The target is the acyl carrier protein of an Alphaproteobacteria bacterium.

Target sequence: MSDIKDRVKDILAEECAVDRAALTNEARLDDVGISSVDMVQVIFAIEEEFGISIGDGDIGLEIETVGEVTDAVAKVIADAKAGA

Starting antibody Fv, with each chain numbered sequentially: VH: QVQLLESGGKLVKPGGSLRLSCAASGFTFSSYGMIWIRQAPGKGLEWISYISYDGGTTIYADSLMGRFTISRDNAKNSLYLQMNSLRTEDTAVYYCARASSYSFLKDIRALKIPHWGQGTLVTVSS VL: DIVMTQSPLSLPVTPGEPASISCRSSQSLVNSDGFTLLEWYLQKPGQSPQLLIYLVSRRASGVPDRFSGSGSGTDFTLKISRVEAEDAGVYYCMQALQWPLTFGGGTKVEIK

Structure prediction before any mutation:
Amino acid sequence: MSDIKDRVKDILAEECAVDRAALTNEARLDDVGISSVDMVQVIFAIEEEFGISIGDGDIGLEIETVGEVTDAVAKVIADAKAGA
Amino acid sequence: QVQLLESGGKLVKPGGSLRLSCAASGFTFSSYGMIWIRQAPGKGLEWISYISYDGGTTIYADSLMGRFTISRDNAKNSLYLQMNSLRTEDTAVYYCARASSYSFLKDIRALKIPHWGQGTLVTVSS
Amino acid sequence: DIVMTQSPLSLPVTPGEPASISCRSSQSLVNSDGFTLLEWYLQKPGQSPQLLIYLVSRRASGVPDRFSGSGSGTDFTLKISRVEAEDAGVYYCMQALQWPLTFGGGTKVEIK
């Protein structure tokens, strides 16, 4: 679980060309320079990395922080593992 | 494994009605928008309808002239297409497909279609 | 409606040779966020369509890197660097910019 969240932060830093150290759980995506457009690229990279599918119902439009992204991804992976 | 299995296609006379079903498994059905696409024999692909993950938005091709209704039952992992006033030009293989939108875009048309069912043949003939 | 025009209609190819398929849209496919919403699908004989390329150049999961997409605005190309027998089928471009979603007329790739 925590390894997944750390890997998601690595993907955020890589895809968006932002400083990995800035990606604390409390960091707001827009404050660190990650736009909604950047997040499309990140979601595709996450799907490929973890072999999962992320649907419209999995990630809400209210996600604003790095921690919220990592939590949502970890939940999708956990749900896929449980066969849901 | 994502699986989509259409059923209900058969021979129907012009003016008739038919309801197609699509059974979904291997993913959280209620998280995804769904699409019907058809292909007339020897012809290309035609999008016909979309329904959002929660069923709150439905969109239809204008060429259907209000004759078809898309619906879903998330408790049963099922997608439906009610077809009324069928015409010979409605003869086609009908595919259900899972839409995967680009998650942080507000435009539900901005989607890709990675998973398609096998199709079910509807023949409308005298 | 956005009209998608493909060429050629039929493309016979010797195994191991490159193939190139053109798609042109009747208007720009760039959305308000700067994405170009152009996709490619393959329908192999007797099969359902499968996603190959989205966002002009991104390969879907499991698609070999001999497939590449390029283009901008209204003019797009799908290339297969070395065609294999399993690549036979009908290739469709599709726009996802606006309703109705529209497909090109298809390009039939035949292995000689």
């Amino acid at each position: 679980m925590s390894d997944i969240k750390d890997r998601v932060k690595d993907i955020l830093a890589e895809e968006c060309a932002v400083d990995r150290a800035a990606l604390t759980n409390e960091a707001r995506l827009d404050d660190v320079g990650i736009s909604s457009v950047d997040m499309v690229q990140v979601i595709f990279a996450i799907e490929e990395e973890f072999g999962i599918s992320i649907g419209d119902g999995d990630i809400g439009l209210e996600i604003e922080t790095v921690g919220e992204v990592t939590d949502a991804v970890a939940k999708v992976i956990a749900d896929a593992k449980a066969g849901a | 494994q994502v699986q989509l299995l259409e059923s209900g296609g058969k021979l129907v006379k012009p003016g008739g009605s038919l309801r197609l079903s699509c059974a979904a498994s291997g993913f959280t059905f209620s998280s995804y928008g769904m699409i019907w696409i058809r292909q007339a024999p020897g012809k290309g692909l035609e999008w016909i309808s979309y329904i959002s993950y929660d069923g709150g938005t439905t969109i239809y091709a204008d060429s259907l002239m209000g004759r078809f209704t898309i619906s879903r039952d998330n408790a049963k992992n099922s997608l439906y297409l009610q077809m009324n006033s069928l015409r010979t030009e409605d003869t086609a293989v009908y595919y259900c497909a899972r839409a995967s939108s680009y998650s942080f875009l507000k435009d539900i048309r901005a989607l890709k279609i990675p998973h398609w069912g096998q199709g079910t043949l509807v023949t409308v003939s005298s | 409606d956005i009209v998608m025009t493909q060429s050629p209609l039929s493309l016979p190819v010797t195994p191991g040779e490159p193939a190139s398929i053109s798609c042109r849209s009747s208007q720009s496919l760039v959305n308000s966020d700067g994405f170009t919403l152009l996709e490619w699908y393959l329908q192999k004989p007797g099969q359902s369509p499968q996603l190959l390329i989205y966002l002009v150049s991104r390969r879907a999961s499991g698609v070999p890197d001999r497939f590449s997409g390029s283009g901008s605005g209204t003019d797009f190309t799908l290339k297969i660097s070395r065609v294999e027998a399993e690549d036979a089928g009908v290739y469709y471009c599709m726009q996802a910019l606006q309703w109705p979603l529209t497909f090109g007329g298809g390009t039939k790739v035949e292995i000689k």

However plausible, the structures and binding effects described here are computed, not measured.

## Variant 1

Problem: How does heavy-chain S31R + Y53H compare with the starting sequence?

Solution: Predicted binding is weaker, and no reliable pose emerges. In the parent sequence, heavy-chain S31 in CDR-H1 hydrogen-bonds to target D58 and pairs its backbone with that of target D56 and G57, where heavy-chain Y53 also rests. Arginine may be too long for this close fit against a loop, though histidine could also be responsible.

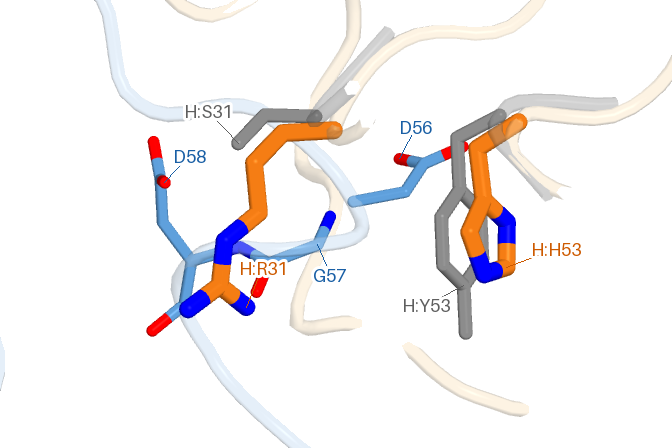
Heavy-chain S31R + Y53H laid onto the parent's pose near target D56, G57 and D58, with old side chains gray, new ones orange and target residues blue. These views use one predicted model apiece and draw its polar contacts as dashes; some don't hold up in repeat predictions, and the text doesn't count them.

## Variant 2

Problem: What follows from heavy-chain Y32W + S103N with light-chain R58K?

Solution: The variant is expected to be a stronger binder and becomes the parent sequence. Heavy-chain W32 covers target S53, I54 and G55 as tyrosine did, giving up a hydrogen bond to the G55 backbone but offering a broader ring. Heavy-chain 103 shifts from grazing target L61 to grazing I43 and the loop around G55. Light-chain 58 loses its hold on target Q41. No single swap can be credited.

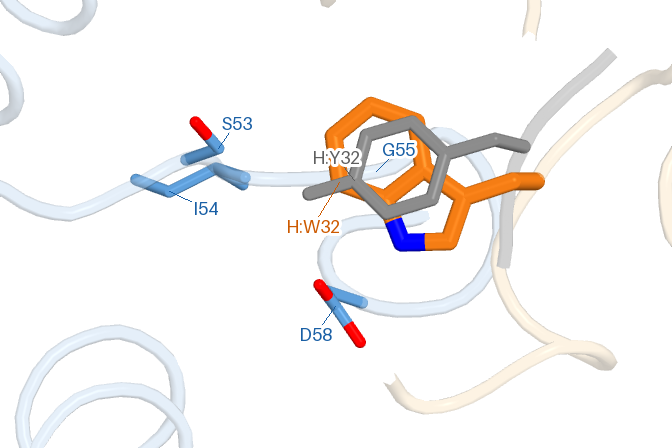
Heavy-chain Y32W beside target S53, I54, G55 and D58.

## Variant 3

Problem: What does heavy-chain S31K + N103E do?

Solution: It is predicted to diminish binding greatly, leaving no dependable pose. Lysine removes the hydroxyl that bonds to target D58. Glutamate puts a negative charge where asparagine lay near target D56 and the nonpolar I43 and I59, plausibly a poor match for both kinds of neighbor.

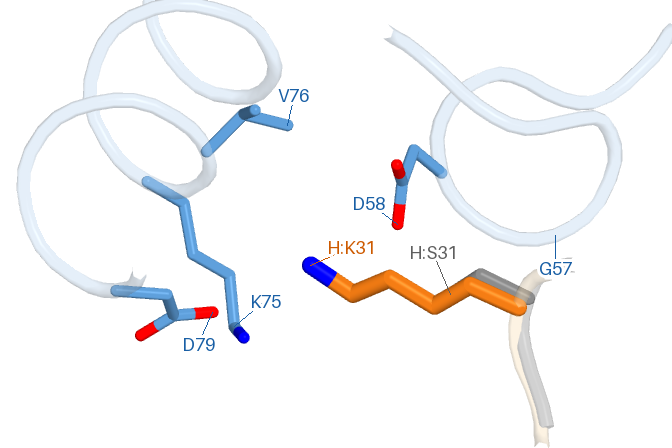
Heavy-chain S31K laid onto the parent's pose near target G57, D58, K75, V76 and D79.

## Variant 4

Problem: How does heavy-chain S31A + Y53T + L105N fare?

Solution: It comes out far behind in the prediction, with its placement uncertain. The swaps remove the hydroxyl facing target D58, the ring against D56 and G57, and the leucine covering V40 on the target's helix. Any of these losses could matter.

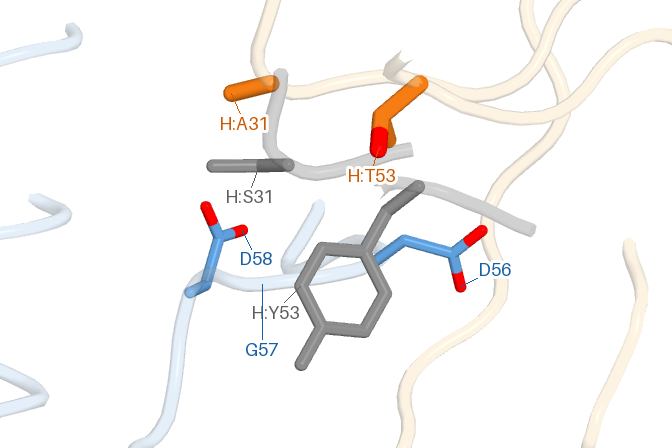
Heavy-chain S31A + Y53T with target D56, G57 and D58.

## Variant 5

Problem: What is the effect of heavy-chain Y53F with light-chain K58R?

Solution: The pair is predicted to boost binding, and both swaps enter the parent sequence. Heavy-chain F53 in CDR-H2 lies against target D56 and G57 just as tyrosine did, so the hydroxyl seems dispensable. The restored light-chain arginine in CDR-L2 leans on target F44, whereas lysine made no lasting contact. Its flat, charged tip may suit that aromatic ring.

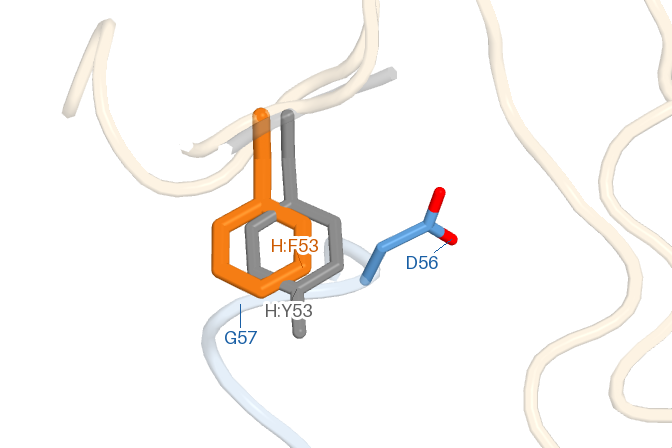
Heavy-chain Y53F next to target D56 and G57.

## Variant 6

Problem: Where does heavy-chain S31T + S100F stand against the parent sequence?

Solution: Predicted binding is much weaker. Heavy-chain T31 keeps serine's hydrogen bonds and adds packing on target D58, while heavy-chain 100 in CDR-H3, previously out of steady contact, reaches target I43. However, heavy-chain N103 loses a hydrogen bond to the target I54 backbone, and light-chain D33 and R58 let go of target V37 and F44. The new ring may unsettle the surrounding fit.

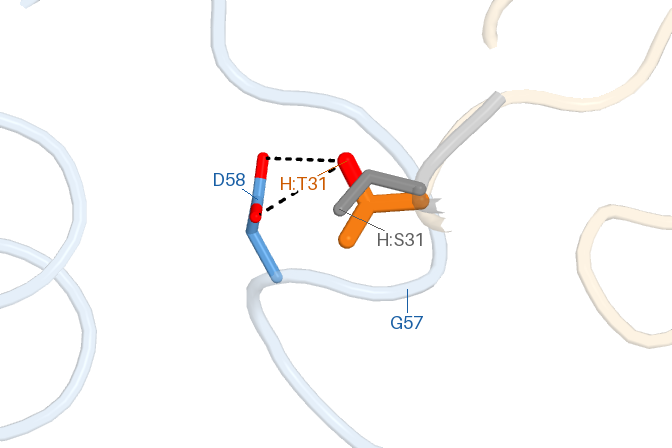
Heavy-chain S31T facing target G57 and D58.

## Variant 7

Problem: What happens with heavy-chain S31Y + S101Y and light-chain R58N?

Solution: This variant is expected to be a far weaker binder and has no trustworthy pose. The replaced serines hydrogen-bonded to target D58 and D56, respectively, and tyrosine probably holds its hydroxyl too far out to substitute. The arginine that leaned on target F44 is also gone.

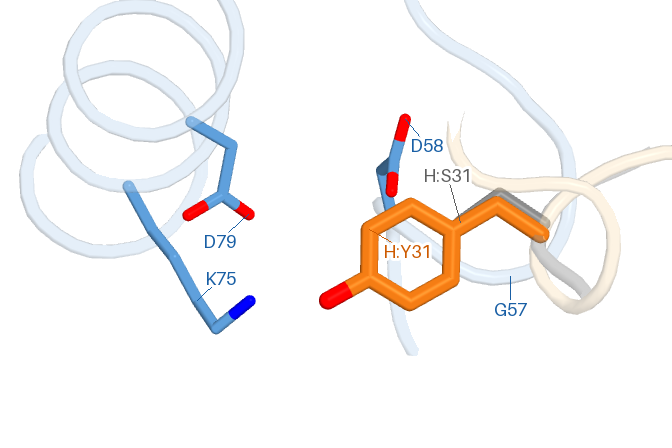
Heavy-chain S31Y laid onto the parent's pose near target G57, D58, K75 and D79.

## Variant 8

Problem: How does the prediction respond to heavy-chain F104W with light-chain F35L + L55I?

Solution: The variant falls far behind. Heavy-chain F104 nestled among target S36, M39, I43, I59 and I63, between helix and loop. Tryptophan keeps I43 and I59 and reaches L61, but loses the rest as the pose shifts, suggesting a poorer fit. Light-chain 35 still touches target V37 and V40, and light-chain 55 still touches F44, though either swap may contribute.

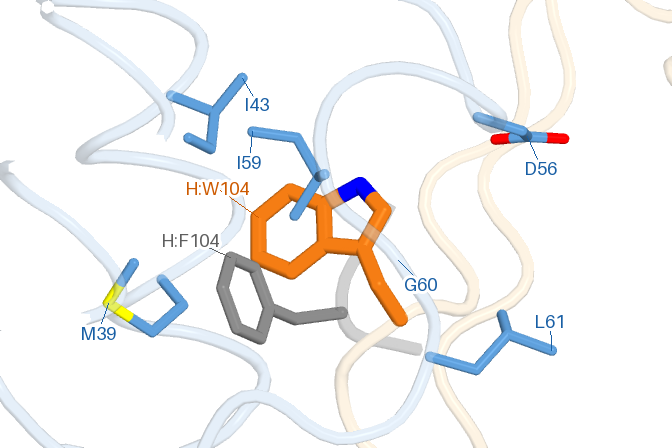
Heavy-chain F104W, with the old binder laid onto the new pose, among target M39, I43, D56, I59, G60 and L61.

## Variant 9

Problem: What comes of heavy-chain N103Y + F104V?

Solution: These swaps are predicted to diminish binding. Heavy-chain 103 trades its hydrogen bond to the target I54 backbone for one to S36. Valine, probably too small for phenylalanine's hydrophobic niche, only brushes target I59, G60 and L61. Heavy-chain L105 also leaves target V40.

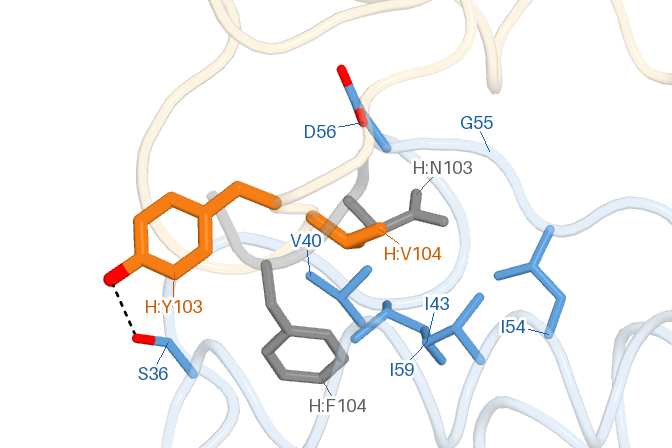
Heavy-chain N103Y + F104V with target S36, V40, I43, I54, G55, D56 and I59.

## Variant 10

Problem: How does heavy-chain S31T with light-chain Y54L fare?

Solution: Predicted binding is much stronger, making this the new parent sequence. Threonine again preserves the hydrogen bonds and adds packing on target D58. Heavy-chain S101 gains a backbone hydrogen bond to target D56, while heavy-chain N103 loses its bond to target I54. In the light-chain framework, leucine takes over tyrosine's contact with target F44 and may fit it more comfortably. Variant 6 also carried S31T, so the accompanying swap evidently matters.

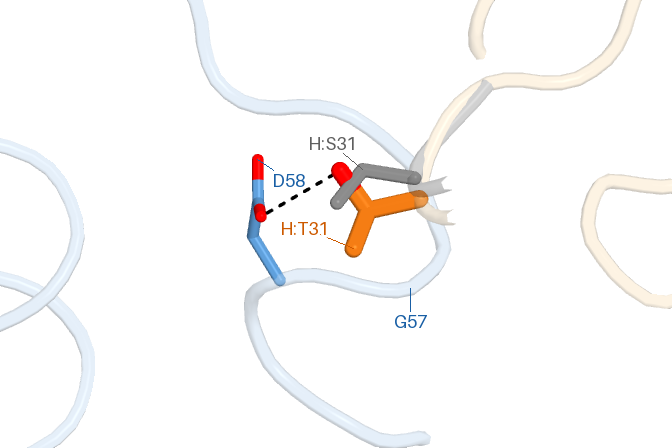
Heavy-chain S31T alongside target G57 and D58.

## Variant 11

Problem: What does heavy-chain T31N + W32Y + K106M change?

Solution: It is expected to be a much weaker binder. Heavy-chain N31 keeps threonine's contacts, and Y32 adds hydrogen bonds to target S53 and G55. Heavy-chain 106, however, exchanges its hydrogen bond to the target L61 backbone for packing on V40. Heavy-chain N103, F104 and L105 lose their packing on target I43, S36 and V40, respectively, which may outweigh the new bonds.

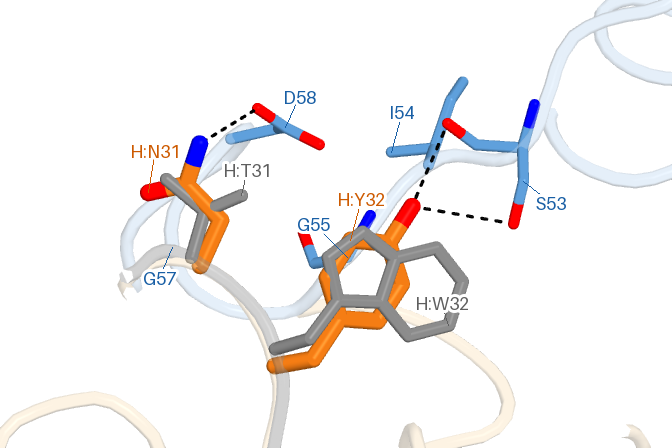
Heavy-chain T31N + W32Y near target S53, I54, G55, G57 and D58.

## Variant 12

Problem: What results from heavy-chain S100F with light-chain S61G?

Solution: The pair comes out behind in the prediction. Where serine skimmed the target loop, heavy-chain F100 presses on target I43, F44, G55 and D56. The pose moves, and heavy-chain K112 gains a salt bridge to target E47, but heavy-chain N103 and L105 lose target I43 and V40. Light-chain 61 has no lasting contact in either form, so crowding by the ring is the likelier cause.

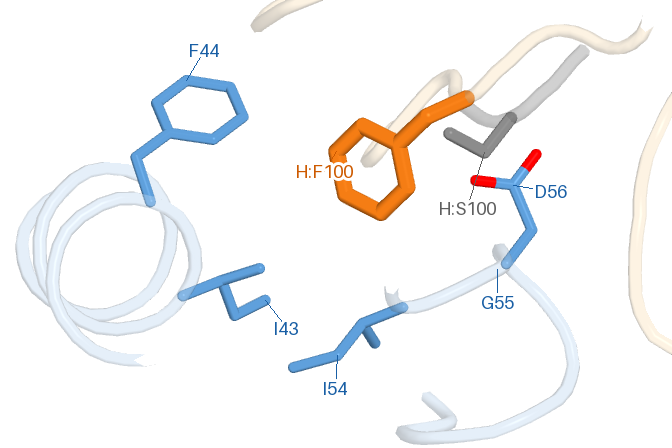
Heavy-chain S100F among target I43, F44, I54, G55 and D56.

## Variant 13

Problem: How does heavy-chain Y50N + R98Y with light-chain R58V compare?

Solution: Predicted binding is far weaker. Heavy-chain 50 loses its faint contact with target D56, while heavy-chain Y98 hydrogen-bonds to target S53, which arginine only grazed. Light-chain V58 touches target Q41 and F44 but cannot keep arginine's hydrogen bond to Q41. In the altered pose, heavy-chain Y102, N103 and F104 slip off target F44, I43 and S36, respectively, and new bonds to target D56 apparently do not compensate.

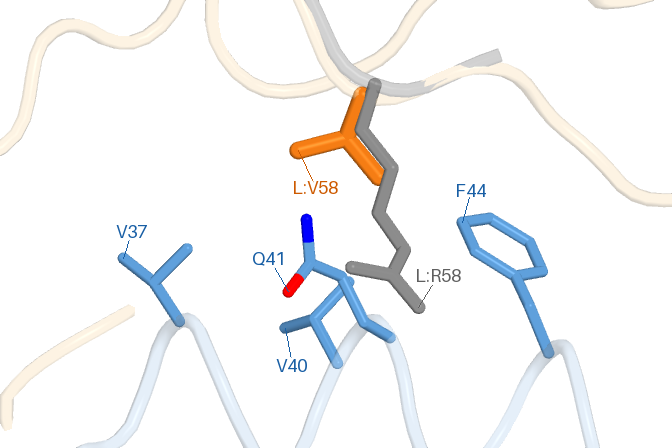
Light-chain R58V, with the old binder laid onto the new pose, near target V37, V40, Q41 and F44.

## Variant 14

Problem: What is the effect of heavy-chain S100F + F104D?

Solution: The combination is predicted to diminish binding. Heavy-chain F100 again lies against target I43, F44, G55 and D56, and the pose changes. Aspartate leaves the niche that F104 filled and merely brushes target L61, as might be expected of a charge facing nonpolar side chains.

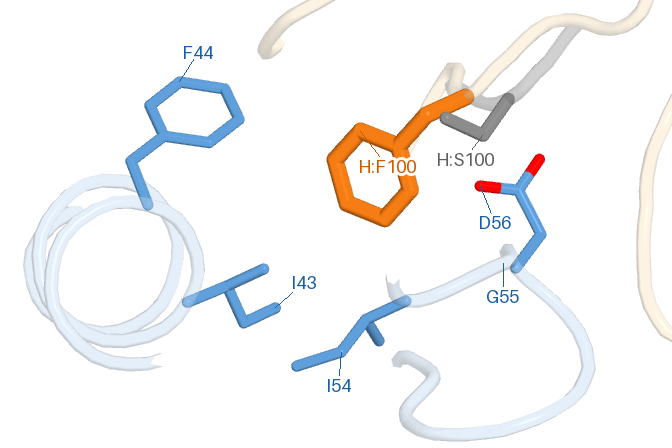
Heavy-chain S100F beside target I43, F44, I54, G55 and D56.

## Variant 15

Problem: Where does heavy-chain T31I + F53Y + R98I stand?

Solution: It lands far behind in the prediction. Heavy-chain I31 keeps the backbone pairing but has no hydroxyl for target D58, a plausible cost. Heavy-chain Y53 keeps phenylalanine's contacts, while heavy-chain 98 loses its light touch on target S53. Light-chain D33 also leaves target V37.

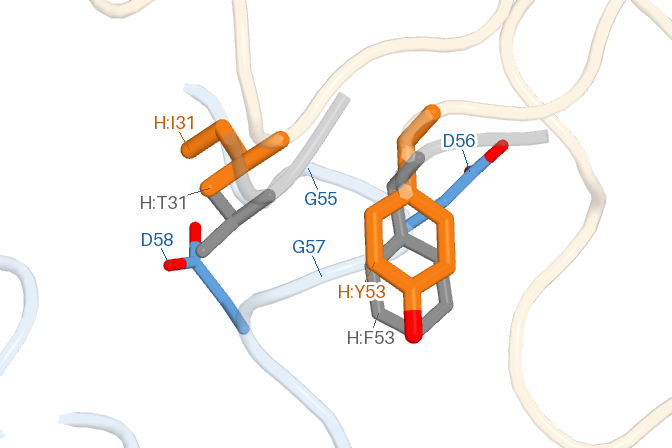
Heavy-chain T31I + F53Y with target G55, D56, G57 and D58.

## Variant 16

Problem: What follows from heavy-chain Y102A + F104D?

Solution: Predicted binding is much weaker, with no credible pose. Alanine removes the ring resting on target F44, and aspartate replaces the one seated among target M39, I43, I59 and I63. Together they probably strip CDR-H3 of much of its hydrophobic grip.

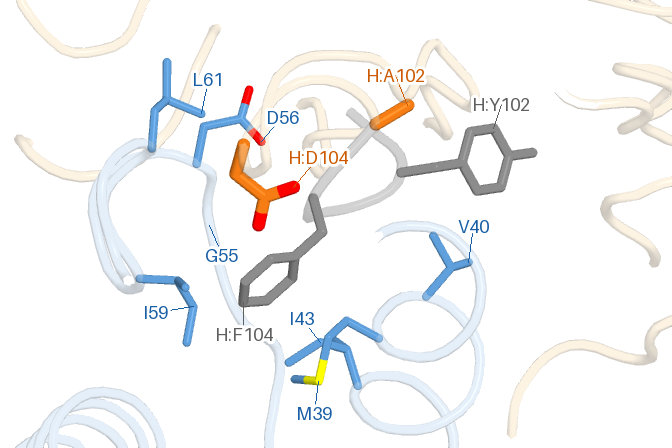
Heavy-chain Y102A + F104D laid onto the parent's pose near target M39, V40, I43, G55, D56, I59 and L61.

## What the target wants

Variant 10 is the best overall and is expected to be a far stronger binder than the start. It carries heavy-chain S31T + Y32W + Y53F + S103N and light-chain Y54L.

Final sequence: VH: QVQLLESGGKLVKPGGSLRLSCAASGFTFSTWGMIWIRQAPGKGLEWISYISFDGGTTIYADSLMGRFTISRDNAKNSLYLQMNSLRTEDTAVYYCARASSYNFLKDIRALKIPHWGQGTLVTVSS VL: DIVMTQSPLSLPVTPGEPASISCRSSQSLVNSDGFTLLEWYLQKPGQSPQLLILLVSRRASGVPDRFSGSGSGTDFTLKISRVEAEDAGVYYCMQALQWPLTFGGGTKVEIK

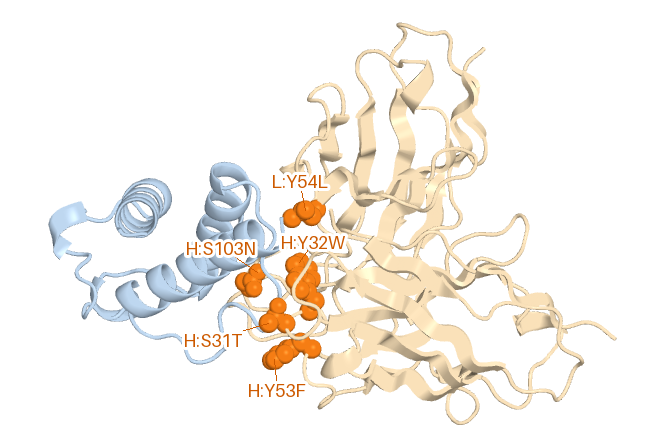
The final complex, with the target pale blue, the binder pale orange and side chains that differ from the start as orange spheres.

Along the target loop from S53 to D58, the predictions favor small hydroxyl side chains and aromatic cover. Heavy-chain T31 and S101 hydrogen-bond to the target's aspartates, with heavy-chain W32 and F53 lying alongside.

Toward the helix, they favor mostly hydrophobic packing. Heavy-chain F104 fills the niche between helix and loop, flanked by N103 on target I43 and L105 on target V40, while heavy-chain K106 bonds to the target L61 backbone. Light-chain F35 covers target V37 and V40. Heavy-chain Y102 and K112 join light-chain L54, L55 and R58 around target F44, with the arginine also bonding to target Q41.

Since every swap came with others, the cautions are inferences. The predictions disfavor long, bulky or nonpolar residues at heavy-chain 31, phenylalanine at heavy-chain 100, and larger, smaller or charged replacements for heavy-chain F104. They also disfavor gaining new contacts at the expense of CDR-H3's existing packing on the helix.